# Mutating a minibinder against a Kineosporia NTF2 family protein

The starting design is a 63-residue minibinder with a short N-terminal strand and two helices. The helices lie across a sheet of its target, a nuclear transport factor 2 (NTF2) family protein from Kineosporia.

Target sequence: MSTVPASSNARTESTATAYFEAWTTGDVDTALKYVAPDVLALTPNGRIEGAEAFRGFVGNFTSRITRIELLKLVADDESAVLFYESDTDASQGALAAEYLTVQDGLITVARYAFDRLPFVQAAQAQQTQAQQTQAQQAQAQ

Starting binder: NSFSIENLSDREILLLFYRMFLRQYERYIEKVGNGEASEEDREYFEQQKELFVDIFEAVLRRQ

Binder I13, L16, F17 and M20, in the first helix, cover a largely hydrophobic surface around target F83 and L95. In the second helix, L51, I55 and V59 extend that cover toward target V81 and Y99. Salt bridges join binder D10 to target K72 and binder D54 to target R111.

All structures and binding effects here are computed, not measured in a laboratory. Each variant is compared with the parent sequence, the best design up to that point.

## F3->W/F17->M/M20->F/L51->G

Predicted affinity decreases sharply, and the binder cannot be placed reliably. Binder F17, M20 and L51 all touch the target's sheet in the parent sequence. Glycine removes a side chain and tends to weaken helices, but its effect is not isolated.

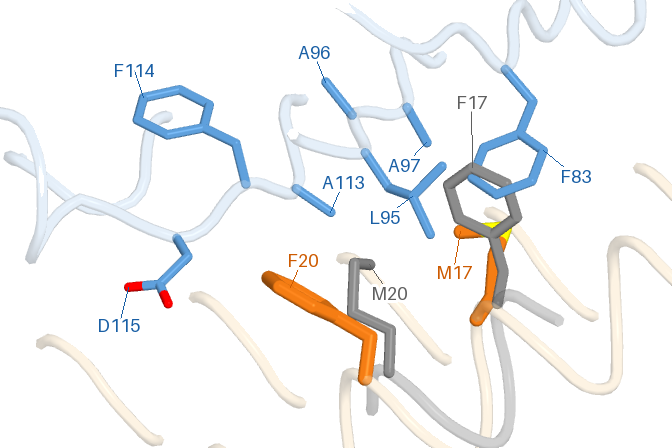
Binder F17->M/M20->F, with old side chains in gray, new ones in orange, and target residues including F83, L95 and F114 in blue. Here and below, any dashes link polar atoms that lie close in one sampled model; only those that persist from model to model count as bonds in the text.

## L8->V/L16->F/L51->F/D54->P

This variant scores far below the parent sequence. The binder shifts, with its F16 taking over target F83, L95 and A96 from its F17. Proline removes the salt bridge to target R111 and may distort the second helix.

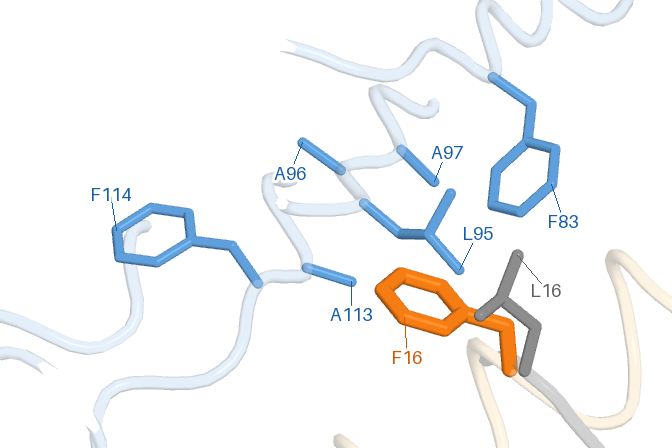
Binder L16->F near target F83, L95 and A97, with the old binder laid onto the new pose.

## D54->S

Predicted affinity holds steady. Serine trades the salt bridge to target R111 for contact with target Y99, suggesting that the charge pair is dispensable.

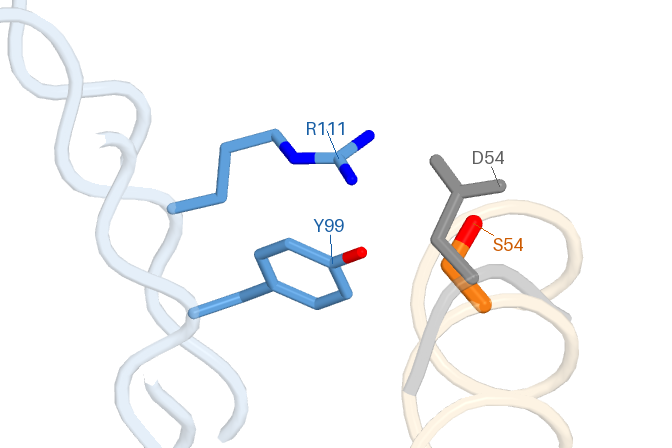
Binder D54->S beside target Y99 and R111.

## L8->A/F17->D/E50->I/L51->E

The result is a large decrease in predicted affinity, with no dependable binding geometry. Binder positions 17 and 51 exchange hydrophobic interface side chains for carboxylates, which are probably costly to bury.

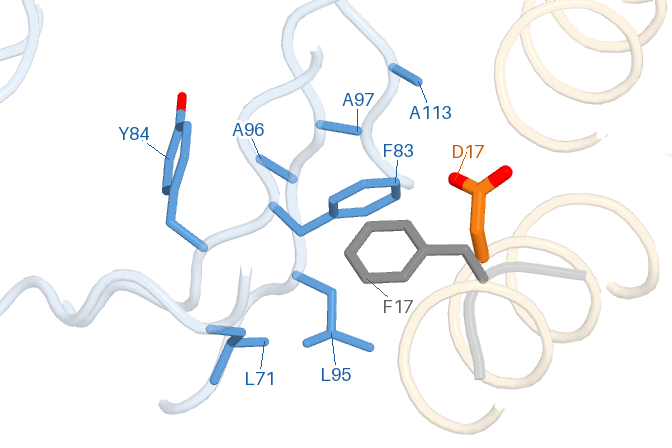
Binder F17->D, laid onto the earlier pose, near target F83, L95 and A97.

## F17->Y

Predicted affinity increases, and this becomes the parent sequence. Tyrosine keeps an aromatic ring against target F83, but contacts with target L95, A96 and A97 drop away in this model. The contacts do not explain the gain.

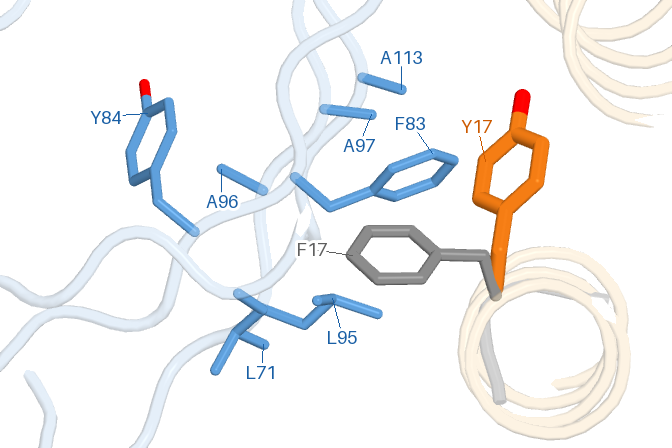
Binder F17->Y among target F83, Y84, L95 and A96.

## I13->E

This single mutation scores far below the parent sequence and leaves the binder's placement uncertain. Isoleucine nestles against target L71, K72 and F83. Despite the nearby lysine, this site appears to need a nonpolar surface that glutamate cannot supply.

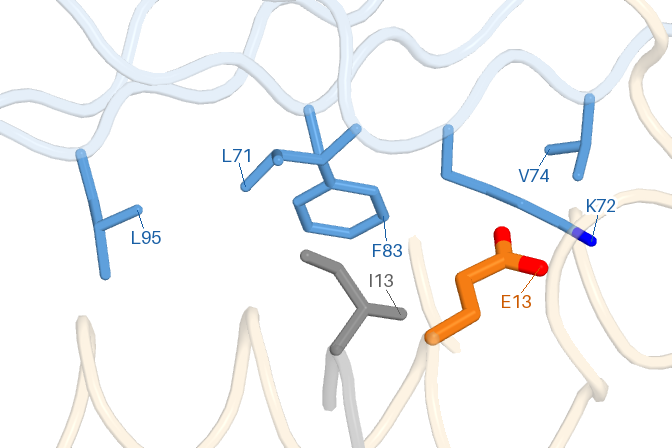
Binder I13->E near target L71, K72 and F83.

## L8->W/D41->N/L51->F/R61->Y

Predicted affinity decreases steeply, and no convincing complex forms. Binder R61 can no longer pair with target D76, and the larger rings at binder positions 8 and 51 may crowd the interface. Any of these changes could contribute.

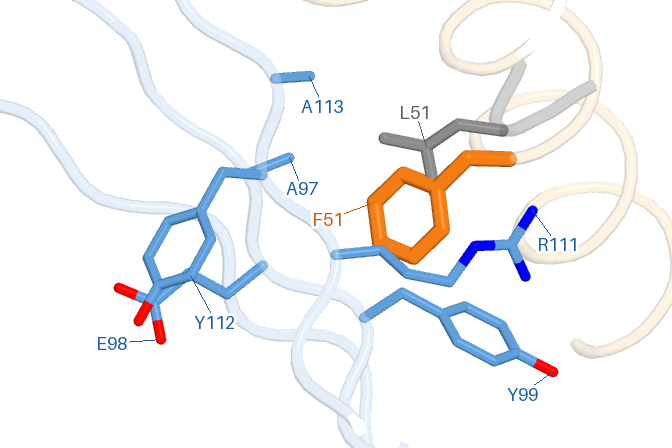
Binder L51->F, laid onto the earlier pose, near target Y99, R111 and A113.

## E6->K/D10->A/Q47->N/A58->F

The variant scores above the parent sequence, and all four mutations carry forward. Where alanine hardly reaches the target, binder F58 spreads across target V74, A75, D76, S79, V81 and Y99. Binder A10 gives up the salt bridge to target K72, while binder N47 makes no lasting contact.

The pose also shifts. Binder S2 forms backbone hydrogen bonds with target T66 and I68, as binder K6 does with target L70. Both this strand pairing and the added aromatic surface plausibly help, though no single mutation can take the credit.

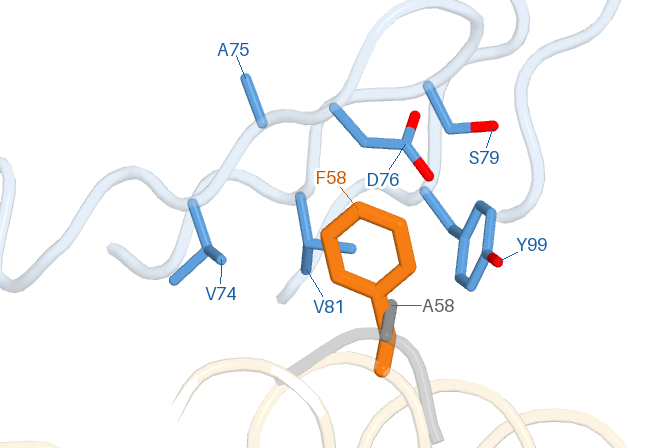
Binder A58->F beside target V74, D76, V81 and Y99.

## I5->L

Predicted affinity is essentially unchanged. Leucine sits more firmly against target L70, but binder S2 and S4 lose backbone hydrogen bonds to the target, perhaps offsetting that contact.

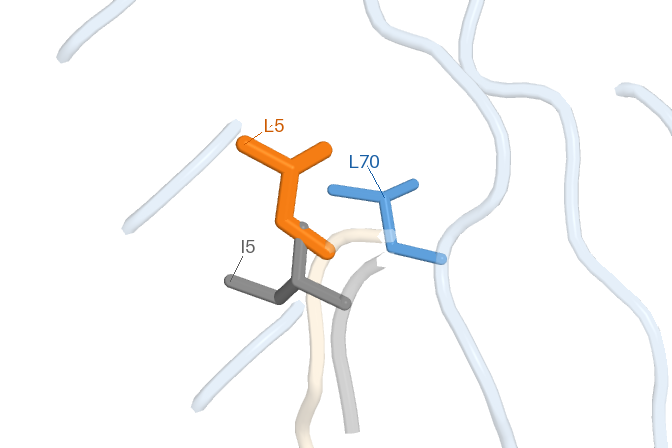
Binder I5->L next to target L70.

## E43->R

The charge reversal scores level with the parent sequence. Neither side chain at this second-helix position consistently reaches the target.

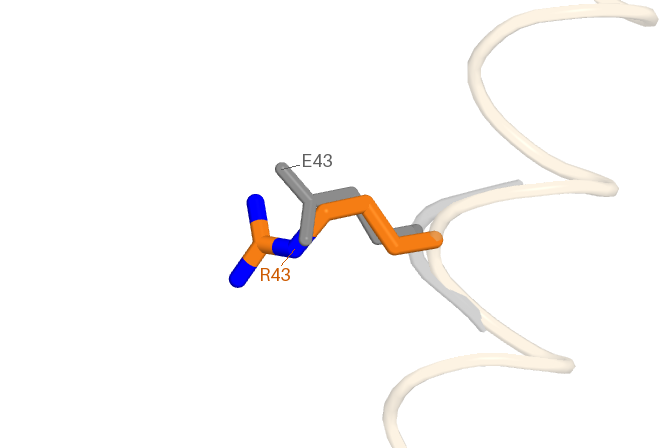
Binder E43->R, with no target residue close enough to draw.

## L8->V

Little changes in predicted affinity. Valine preserves this loop's contact with target L71 and its hydrogen bonds to target L71 and K72. Those bonds use the binder's backbone, which may explain why a smaller side chain suffices.

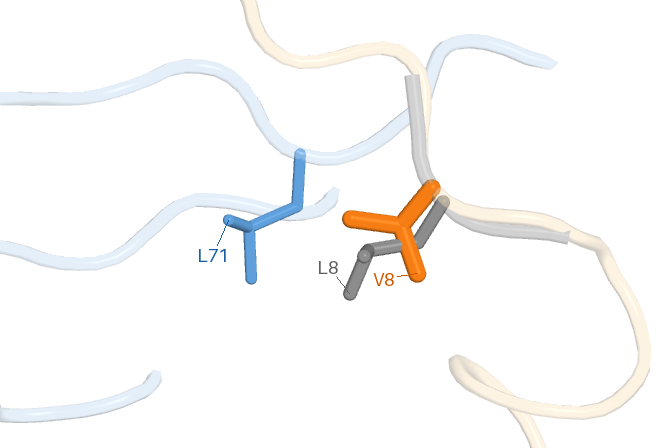
Binder L8->V next to target L71.

## Y17->F

The reversion scores about the same, so Y17 stays. In the current parent sequence, both rings lie against target F83, L95, A96 and A97, and tyrosine also hydrogen-bonds to the backbone of target Y84 and A96. Its hydroxyl seems to add little in this setting, despite the earlier gain.

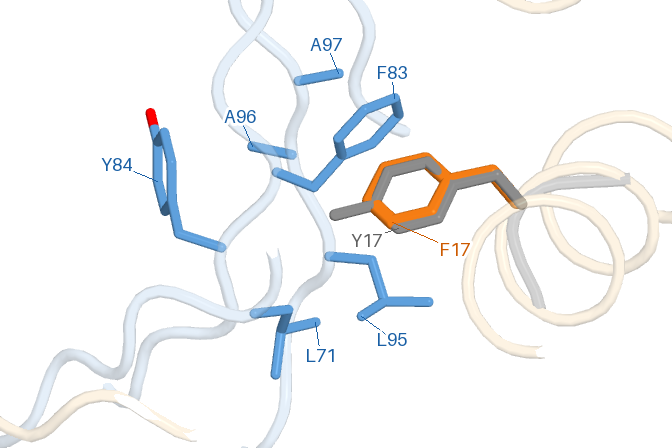
Binder Y17->F among target F83, Y84, L95 and A96.

## S2->T/L8->A/Y17->L/I55->V

Predicted affinity decreases greatly. Of the target residues around the former tyrosine, binder L17 reaches only L95. Binder T2 and V55 retain their partners, while binder A8 loses the bond to target K72. The missing ring is a likely cause, though not an isolated one.

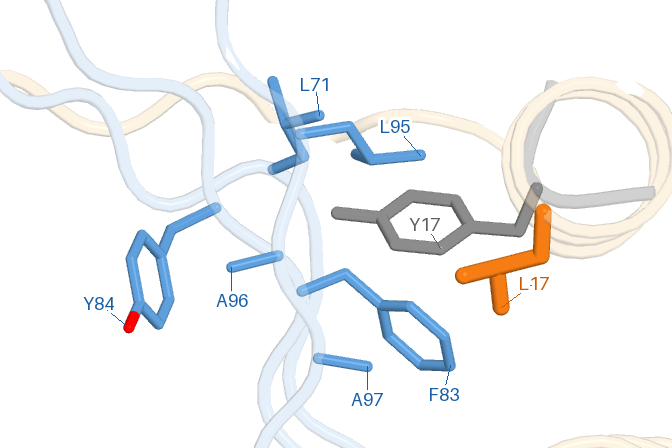
Binder Y17->L near target F83, L95 and A97.

## N1->W/F3->K/I5->Y/D54->Q

This combination scores on a par with the parent sequence. Binder W1 extends over target T24, T25 and T66, and binder Y5 meets target L70. Binder K3 exchanges contact with target F20 for a salt bridge to target E21, while binder Q54 holds target R111 through a neutral hydrogen bond. The new contacts bring no net predicted benefit.

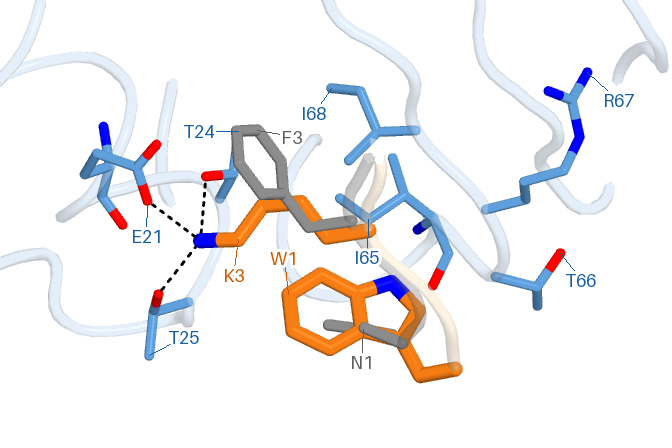
Binder N1->W/F3->K near target E21, T24, T25 and I65.

## E40->D

Predicted affinity increases, and D40 joins the parent sequence. Glutamate in the second helix only grazes target R116, whereas aspartate forms a salt bridge with it. Binder Y44 also gains a hydrogen bond to that arginine's backbone. Since the charge is unchanged, the shorter side chain probably positions it better.

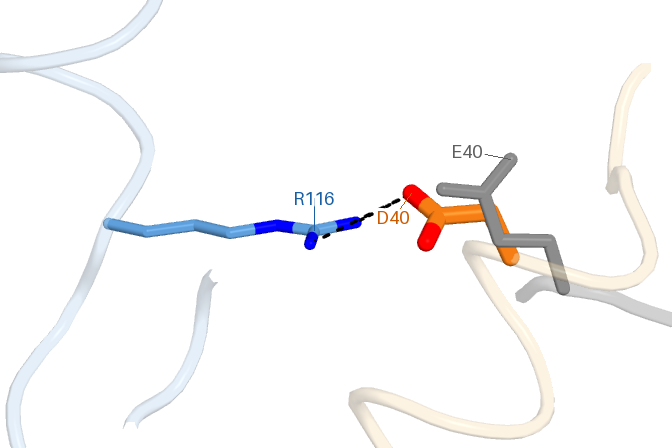
Binder E40->D beside target R116.

## N1->M/S2->Y/Y17->I/Q48->Y

The variant lands far below the parent sequence. Binder M1 and Y2 add contacts, but binder I17 retains only target F83, and binder Y48 loses glutamine's hydrogen bonds to the backbone of target Y112 and F114. Either loss could outweigh the N-terminal additions.

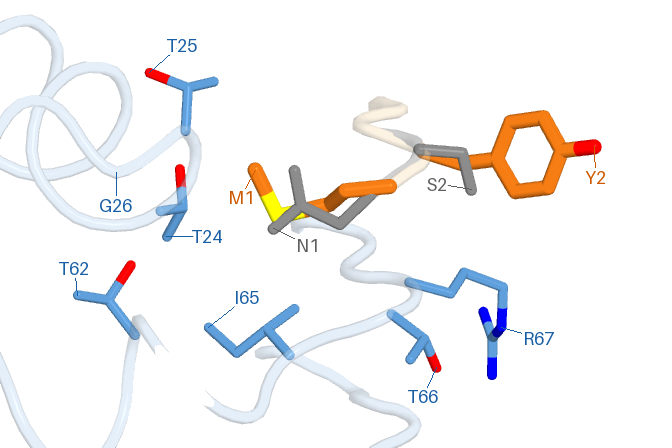
Binder N1->M/S2->Y near target T24, I65, T66 and R67.

## K6->S

Predicted affinity stays about the same. Serine keeps the backbone bond to target L70 and hydrogen-bonds to target E69, a bond that binder S4 loses. Lysine's charge appears unnecessary here.

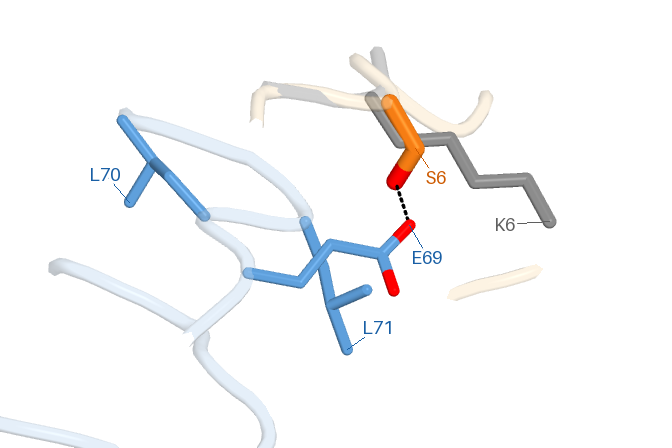
Binder K6->S beside target E69, L70 and L71.

## F3->M/S4->V/S9->D/Y17->F

These mutations together score much like the parent sequence. Binder M3 still meets target F20 and E21, binder D9 stays peripheral, and binder F17 preserves the ring contacts. The strand loses some hydrogen bonds, possibly balanced by a new salt bridge between binder K6 and target E69.

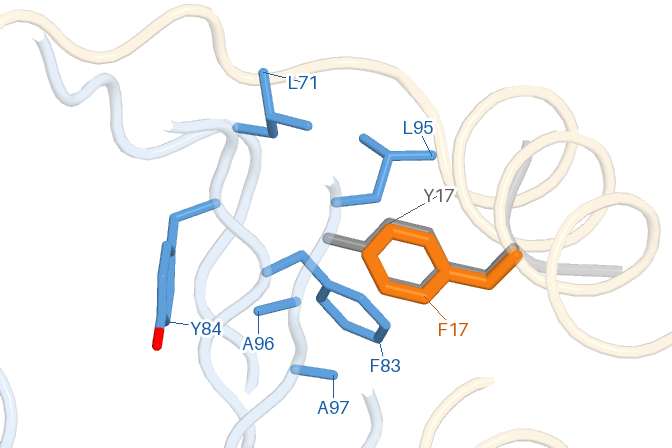
Binder Y17->F near target F83, L95 and A97.

## L51->Y

There is no appreciable change in predicted affinity. Tyrosine leaves target Y99 and A113 for target L42 and T43 while staying against target R111 and Y112. A ring can evidently fit here, so size alone is unlikely to explain the earlier losses involving L51->F.

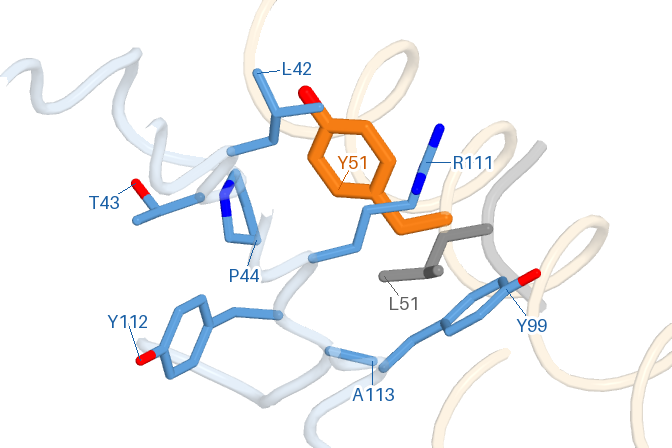
Binder L51->Y among target L42, T43, Y99 and R111.

## The final design and what the target wants

The best design carries E6->K/D10->A/F17->Y/E40->D/Q47->N/A58->F, and its predicted affinity is far above that of the start, with a confidently modelled interface.

Final binder: NSFSIKNLSAREILLLYYRMFLRQYERYIEKVGNGEASEDDREYFENQKELFVDIFEFVLRRQ

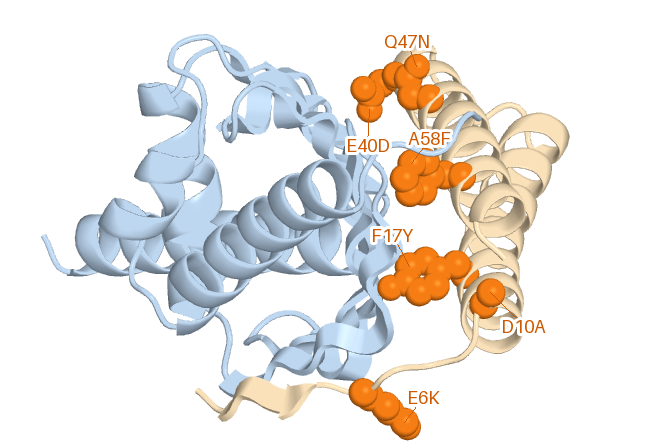
The final complex, with the target in pale blue, the binder in pale orange, and side chains that differ from the start as orange spheres.

The predictions favor a hydrophobic center over target F83 and L95, with isoleucine at binder position 13 and an aromatic ring, tyrosine or phenylalanine, at 17. Binder L51, I55 and F58 continue that surface around target V81 and Y99. Tyrosine is also accepted at 51, and the support for F58 comes from a combined mutation.

Around this center, the favored design pairs its N-terminal backbone with target T66, I68 and L70, and tolerates varied side chains along that stretch. Binder Q48 hydrogen-bonds to the target's backbone, and aspartate is preferred to glutamate at binder position 40, opposite target R116.

The clearest change to avoid is a negative charge at binder position 13. Every variant lacking an aromatic residue at 17 also scores far lower, as do those with glycine or glutamate at 51 or proline at 54, although each of these comes with other mutations.